Editing a minibinder against a nitrite reductase subunit

The target is the small subunit of bacterial assimilatory nitrite reductase [NAD(P)H].

Target sequence: MAEWKSICELDEIPRMGSRVVRSTSGNIAIFRTSGGEVFALRDQCPHKGGPLSQGLVHGNQVTCPLHGWKLRLDTGEAVAPDEGCTRRYPVRIDSGTVFLQL

Starting minibinder sequence: MEKLTKADKESIIKQLLLFVQPLYLSEEKGKDPEKVMKENFKRYMKSPEMRKQLRKELLELPSDKIVEIIKKHLPDEADIYIEVFEEMKKEYQ

The predicted pose of the binder on its target:
């Protein structure tokens, strides 16, 4: 059952960076772009499980620090020529508070 | 772009160390980019002392080459990366 959970304040997520949230099914990375948009992906690169939370947040993409695979933040899908995807979690921002649908 | 916070700058510094420095080593020294990226990531996660060493290593590289790499590989936010890199250089001296 997917419910909305209050996670953190928006200001706790660095721009061009991320914050890690632990869940029963693994870590979730919440990214914030230079323009202030927020996205949530499973903190696991589809290639070999690299921690996307430690990656390069540039444009609307994250690059994994292990092998340089790029994933789209808005879909969780790898950017060609890379393949695969990681789970995307719906995000809502309400009065400066970030919510995830887990 | 709005003024960068301390946390924003720390995130950007991390990206310079983990991605820009390895790209320099690959393009200028012919090293395997995936191997260098993996090695730098492991060093970064190992200790604060390793993070300080990575910062020193980056700042000792030719600045014009680092700026060139940023513009080539990170065009969307190149001026942001360059601003933080230049700020790091001022504080290092």
């Amino acid at each position: 059952m997917a419910e909305w959970k209050s996670i953190c304040e928006l200001d706790e997520i660095p721009r061009m960076g991320s914050r890690v949230v632990r869940s029963t099914s693994g870590n979730i990375a919440i990214f914030r772009t230079s323009g202030g948009e927020v996205f949530a992906l499973r903190d696991q690169c589809p290639h070999k499980g690299g921690p996307l939370s430690q990656g390069l947040v540039h444009g609307n993409q994250v690059t994994c620090p292990l092998h340089g695979w790029k994933l789209r933040l808005d879909t969780g899908e790898a950017v060609a020529p890379d393949e695969g995807c990681t789970r995307r979690y719906p995000v809502r921002i309400d009065s400066g508070t970030v919510f995830l649908q887990l | 772009m709005e003024k960068l916070t301390k946390a924003d700058k720390e995130s950007i510094i991390k990206q310079l160390l983990l991605f820009v420095q390895p790209l320099y080593l690959s393009e200028e020294k012919g090293k395997d980019p995936e191997k260098v990226m993996k090695e730098n990531f492991k060093r970064y996660m190992k200790s604060p002392e390793m993070r300080k060493q990575l910062r020193k290593e980056l700042l000792e590289l030719p600045s014009d080459k680092i700026v060139e790499i940023i513009k080539k590989h990170l065009p969307d936010e190149a001026d942001i990366y360059i601003e933080v890199f230049e700020e790091m250089k001022k504080e290092y001296q």

All structures and binding effects here are computational predictions, not experimental measurements.

Trial 1 makes M1Q and D8Q in the starting design, and the pair is predicted to be strongly deleterious. The binder's Asp8, in helix 1, forms a salt bridge with target Arg15 and hydrogen-bonds to its backbone. Neutral glutamine still touches the arginine but does neither. At the binder's N terminus, Gln1 gives up methionine's contacts with target Arg15 and Ser34, and nearby Lys3 loses its backbone bond to that arginine. The hold on Arg15 seems to loosen, though either edit could be responsible. The starting design remains the incumbent.

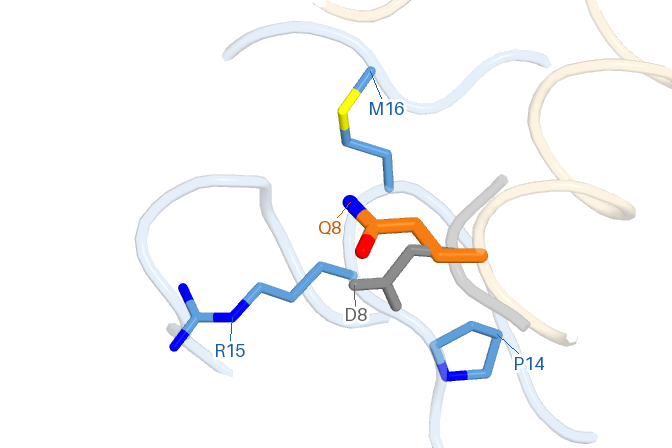
D8Q, with the old side chain in gray, the new one in orange, and target Pro14, Arg15 and Met16 in blue. Dashes in these pictures mark polar contacts in a single prediction; the text follows the consensus of the predictions, so the two can differ.

Trial 2 combines S11R with E77D and is predicted to be beneficial. In helix 1, Ser11 touches target Pro14 and bonds to the Met16 backbone. The longer arginine keeps Pro14, adds Gly17 and bonds instead to the target backbone at Ser53 and Gly55. In the binder's loop, shortening Glu77 to aspartate gives up a hydrogen bond to target His58 but preserves those to Ser34 and the Gly59 backbone. Binder Gln15 and Tyr81 also gain bonds to the backbone of target Val57. Better backbone recognition may explain the gain, although neither edit is tested alone. Both are carried forward.

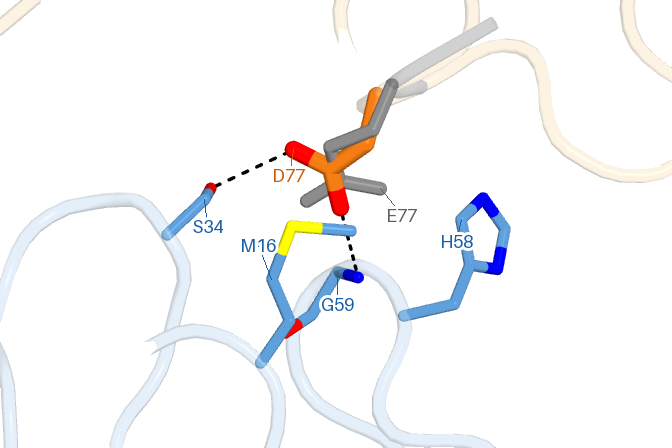
E77D beside target Met16, Ser34, His58 and Gly59.

In trial 3, F41Y is predicted to be strongly deleterious. Phe41, on the binder's helix 2, sits against target Pro51, Gln54, Pro65 and Leu66. Tyrosine loses Pro51, and its hydroxyl gains no hydrogen bond to the target. Helix 1 is affected too, with Asp8 losing contacts to target Arg15 and Arg11 leaving target Gly17. This largely nonpolar patch probably cannot take the hydroxyl without shifting the binder. The incumbent keeps Phe41.

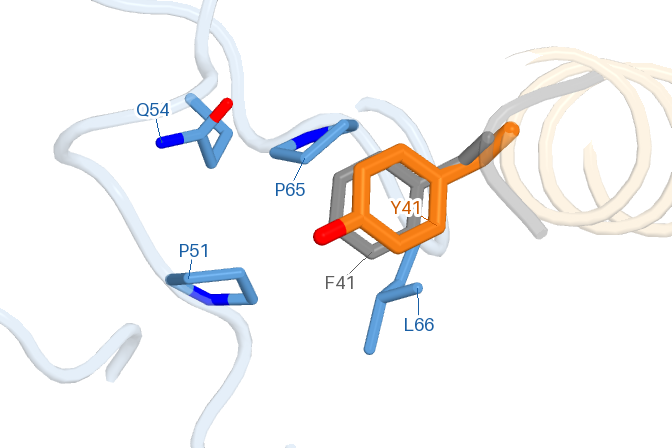
F41Y with target Pro51, Gln54, Pro65 and Leu66.

Trial 4 introduces M37F, one turn earlier on helix 2, and the edit is predicted to be beneficial. Methionine lies against target Pro65 and Gly68, whereas phenylalanine lies against His67 and Gly68. The neighbouring binder residue, Lys38, now touches target His67 and makes a main-chain hydrogen bond with the Leu66 backbone. In helix 1, Arg11 leaves target Gly17 and bonds to the Arg15 backbone, while Asp8 loses its own bond and packing there. The flat ring plausibly seats helix 2 more snugly against the target loop. The incumbent now carries S11R, M37F and E77D.

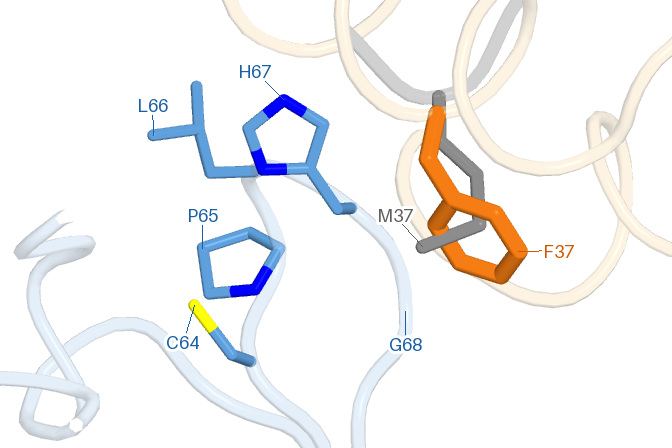
M37F alongside the target stretch from Cys64 to Gly68.

Trial 5 pairs R11N with M45T, a combination predicted to be highly deleterious. Asn11 bonds to the backbone of target Met16 but gives up arginine's contact with Pro14 and its bond to the Arg15 backbone. On helix 2, Met45 reaches target Gln54, while the shorter threonine has no lasting partner. Binder Asp8 regains its hydrogen bond and salt bridge to target Arg15, and Ile12 meets target Met16, without making up the difference. Lost reach at either edited position could be the cause, and neither edit is kept.

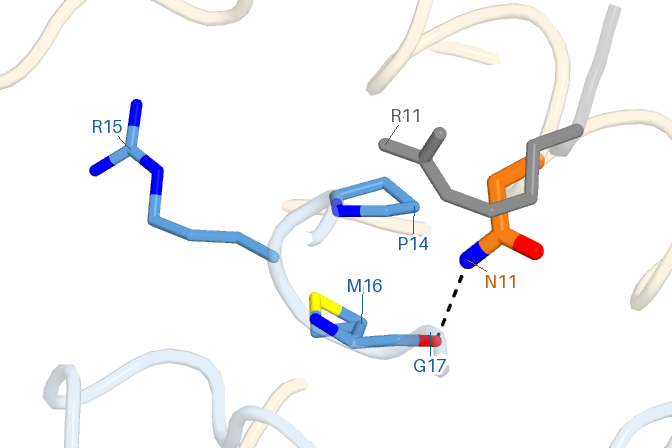
R11N near target Pro14, Arg15, Met16 and Gly17.

The edits in trial 6, E34N and P75E, are together predicted to be strongly deleterious. Glu34 in helix 2 rests against target His67, whereas asparagine only grazes His67 and Leu66. In the binder's loop, Pro75 rests against target His58, which glutamate hardly reaches. Binder Asp76 also loses its packing and backbone bond to His58, and Phe41 leaves target Gln54, although Asp77 gains a bond to His58. Removing proline may relax a loop shaped to fit that histidine, but its effect cannot be separated from that of E34N. The incumbent stands.

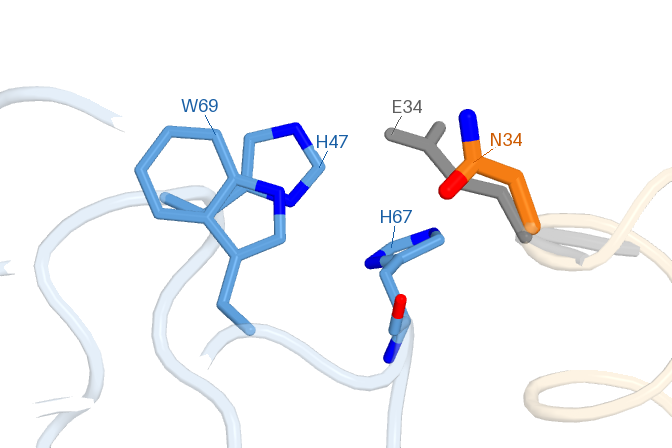
E34N with target His47, His67 and Trp69.

Trial 7 brings Q15Y and D77H, with a predicted effect that is severely deleterious. In the incumbent, Gln15 of helix 1 bonds to the backbone of target Met16 and touches Leu56, while Asp77 lies against target Met16 and His58 and bonds to Ser34. The edited binder cannot be placed reliably, so there are no new contacts to interpret. Rings may fit poorly where these polar side chains sit, but that is conjecture. Both edits are dropped.

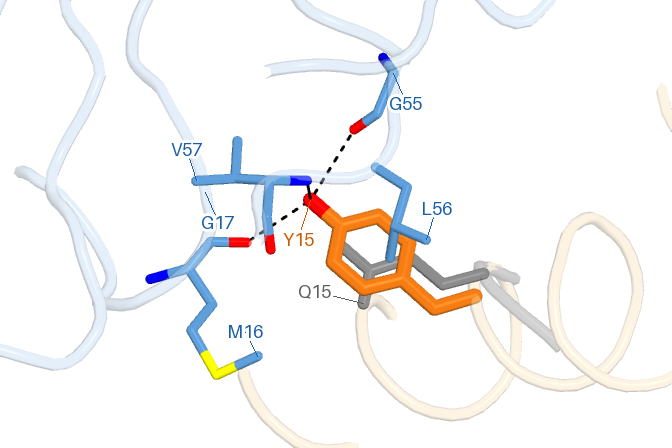
Q15Y among target Met16, Gly17, Gly55, Leu56 and Val57.

Trial 8 makes F41Y in the incumbent that now contains Phe37, and it is predicted to be deleterious. This time tyrosine keeps target Pro51, Pro65 and Leu66 but loses Gln54. The penalty is milder than in trial 3, yet in both backgrounds tyrosine covers only part of the patch that phenylalanine spans. Phe41 stays.

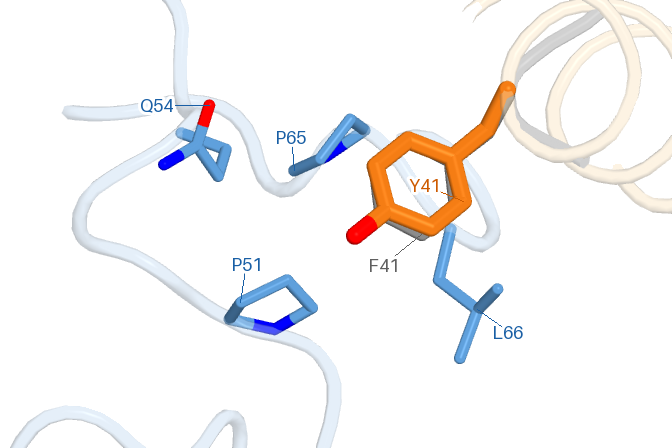
F41Y beside target Pro51, Gln54, Pro65 and Leu66.

In trial 9, Q15I and F19W change successive turns of helix 1 and are predicted to be strongly deleterious. The binder's Phe19 normally nestles among target Gly55, Leu56, Thr63, Cys64 and Pro65. No dependable arrangement of the new complex emerges. On chemical grounds, isoleucine cannot reproduce the glutamine side chain's bond to the target Met16 backbone, and tryptophan may be too large for the phenylalanine site. This trial cannot apportion the loss, and the incumbent is unchanged.

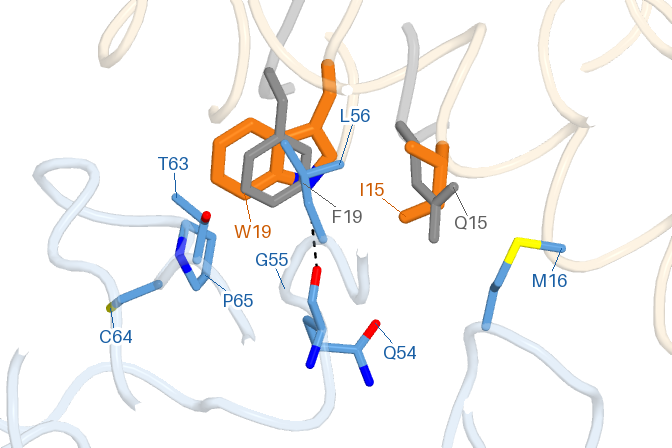
Q15I and F19W with target residues including Met16, Leu56, Thr63 and Pro65.

Trial 10 couples F41Y to D76L, and the result is predicted to be highly deleterious. In the binder's loop, Leu76 preserves aspartate's contact and hydrogen bond with target His58, which makes sense because the bond comes from the binder's main chain. Tyr41, however, has no persistent contact with the target, and binder Lys14 loses its bond to target Gln54. The visible damage agrees with the other tyrosine trials, though a cost from leucine cannot be excluded. Neither edit is retained.

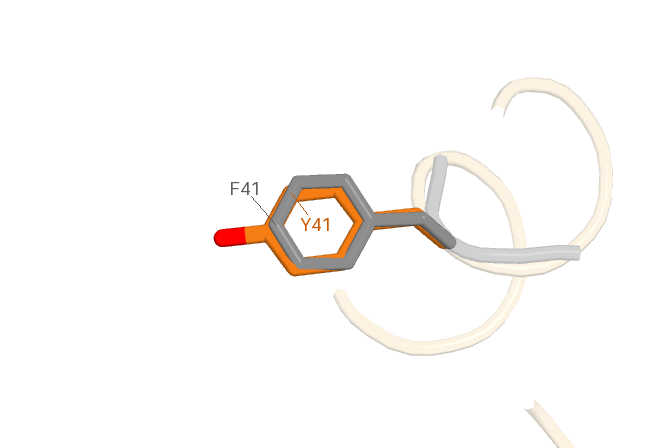
F41Y, with the old binder overlaid on the new pose and no target residue near enough to draw.

Trial 11 is the single edit F19M, predicted to be strongly deleterious. Methionine keeps target Leu56 and Thr63 but loses Gly55, Cys64 and Pro65. New contacts elsewhere, from binder Ile12 to target Met16 and from Asp76 and Asp77 to target Gly59, do not compensate. Hydrophobicity alone appears insufficient here, since a thin, flexible chain cannot cover the same surface as a phenyl ring. The incumbent keeps Phe19.

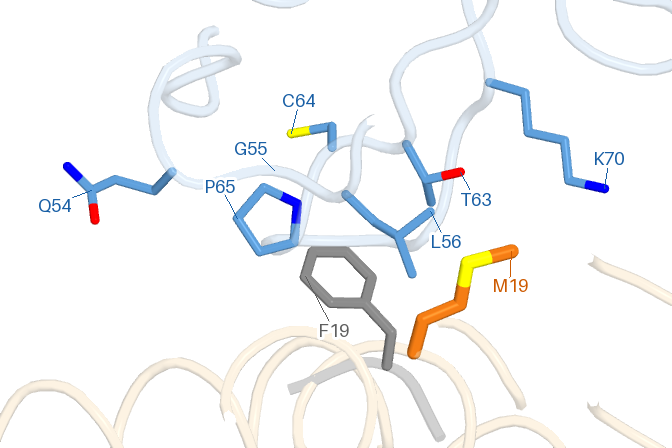
F19M with target residues including Gly55, Leu56, Thr63, Cys64 and Pro65.

For R11V, in trial 12, the prediction is strongly deleterious. Valine touches target Pro14 and Gly17, but its side chain cannot replace arginine's hydrogen bond to the Arg15 backbone. The binder's Glu2, Ala7 and Asp8 pick up contacts along this target loop, while Lys38 loses target His67. Taken with trial 5, this suggests that position 11 benefits from both length and hydrogen-bond donors. Arg11 is retained.

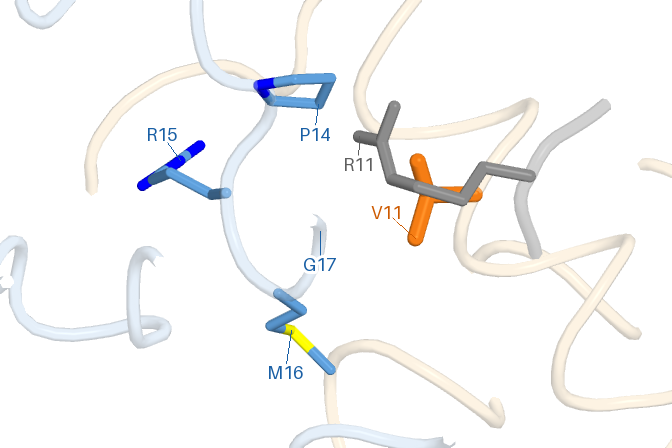
R11V beside target Pro14, Arg15, Met16 and Gly17.

Trial 13 makes F19W on its own and is predicted to be severely deleterious. Where phenylalanine bridges the target surfaces around Leu56 and Pro65, tryptophan leaves the binder without a trustworthy placement. Crowding by the larger indole is a reasonable guess, though no contacts demonstrate it. F19W thus suffices for a loss like that of trial 9, leaving the effect of Q15I unknown. The incumbent stands.

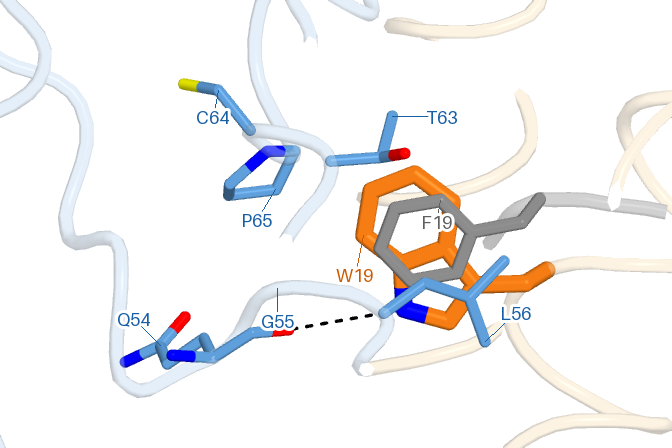
F19W near target Gln54, Gly55, Leu56, Thr63, Cys64 and Pro65.

Trial 14 introduces Q15G, which is predicted to be deleterious. Without the side chain, the bond to the target Met16 backbone disappears and only a glancing contact with Leu56 remains. Binder Arg11 loses its bond to target Arg15 and Lys38 leaves target His67, although Ala7 and Asp8 gain contacts with target Pro14 and Arg15, respectively. Glutamine probably helps hold helix 1 in register, and glycine may also destabilize the helix itself. Gln15 stays.

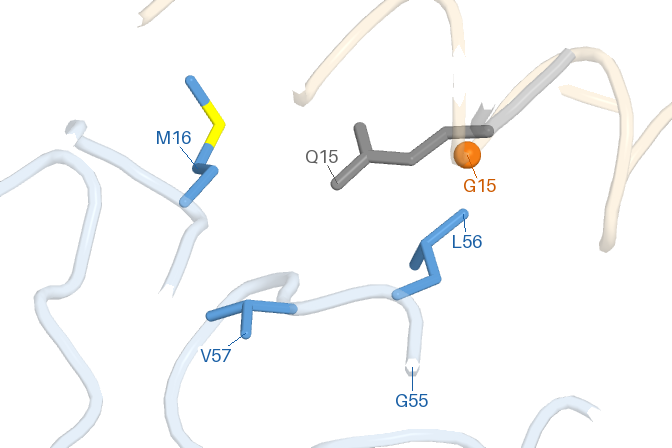
Q15G with target Met16, Gly55, Leu56 and Val57.

In trial 15 the edit is F41H, and its predicted effect is strongly deleterious. The smaller, more polar ring merely brushes target Gln54 and leaves Pro51, Pro65 and Leu66. Binder Lys14, Phe19 and Phe37 lose their respective contacts with target Gln54, Thr63 and His67, despite gains near target Val57 and Gly59. As with tyrosine, aromatic character is not enough, and the patch seems to prefer a wholly nonpolar ring. The edit is not kept.

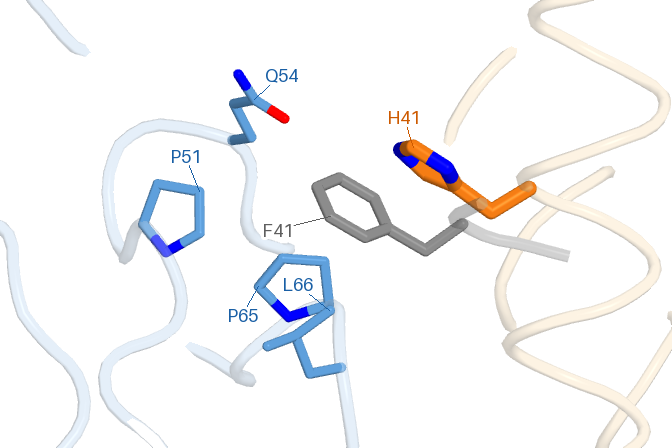
F41H alongside target Pro51, Gln54, Pro65 and Leu66.

Trial 16 combines M1Y and E34H, which are predicted to be highly deleterious. The incumbent's Met1 touches target Arg15, and its Glu34 touches target His67. With rings at both positions, the binder's placement becomes too uncertain for contacts to explain the result or implicate either edit. Both are discarded.

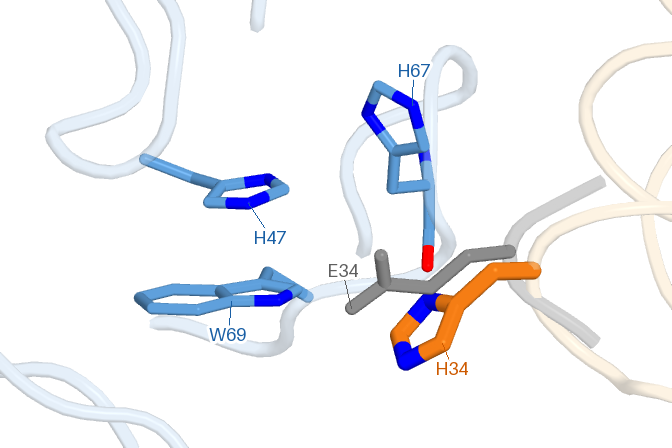
E34H near target His47, His67 and Trp69.

The best design overall is the incumbent from trial 4, carrying S11R, M37F and E77D. It is predicted to be far better than the start, and its interface is modelled with confidence.

Final sequence: MEKLTKADKERIIKQLLLFVQPLYLSEEKGKDPEKVFKENFKRYMKSPEMRKQLRKELLELPSDKIVEIIKKHLPDDADIYIEVFEEMKKEYQ

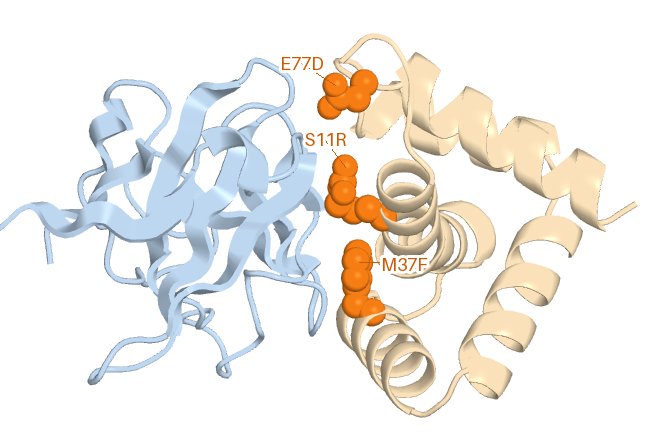
The whole final complex, with the target in pale blue, the binder in pale orange and the side chains that differ from the start as orange spheres.

Against this target, the predictions favor a binder with phenylalanine at positions 19 and 41, the first spanning target Leu56 and Pro65, the second covering Pro51, Gln54, Pro65 and Leu66. Phenylalanine is also preferred to methionine at 37, against target His67 and Gly68. Beside these rings, they favor long polar side chains that reach the target backbone, with binder Arg11 bonding to Arg15 and binder Gln15 to Met16. The binder loop from Leu74 to Asp77 is best kept against target His58, with Asp77 bonding to Ser34, although the evidence for this loop, as for binder Met1, Asp8, Glu34 and Met45, comes only from paired edits. The predictions disfavor methionine or tryptophan at 19, polar rings at 41, short side chains at 11 and glycine at 15, even when such edits bring new contacts elsewhere.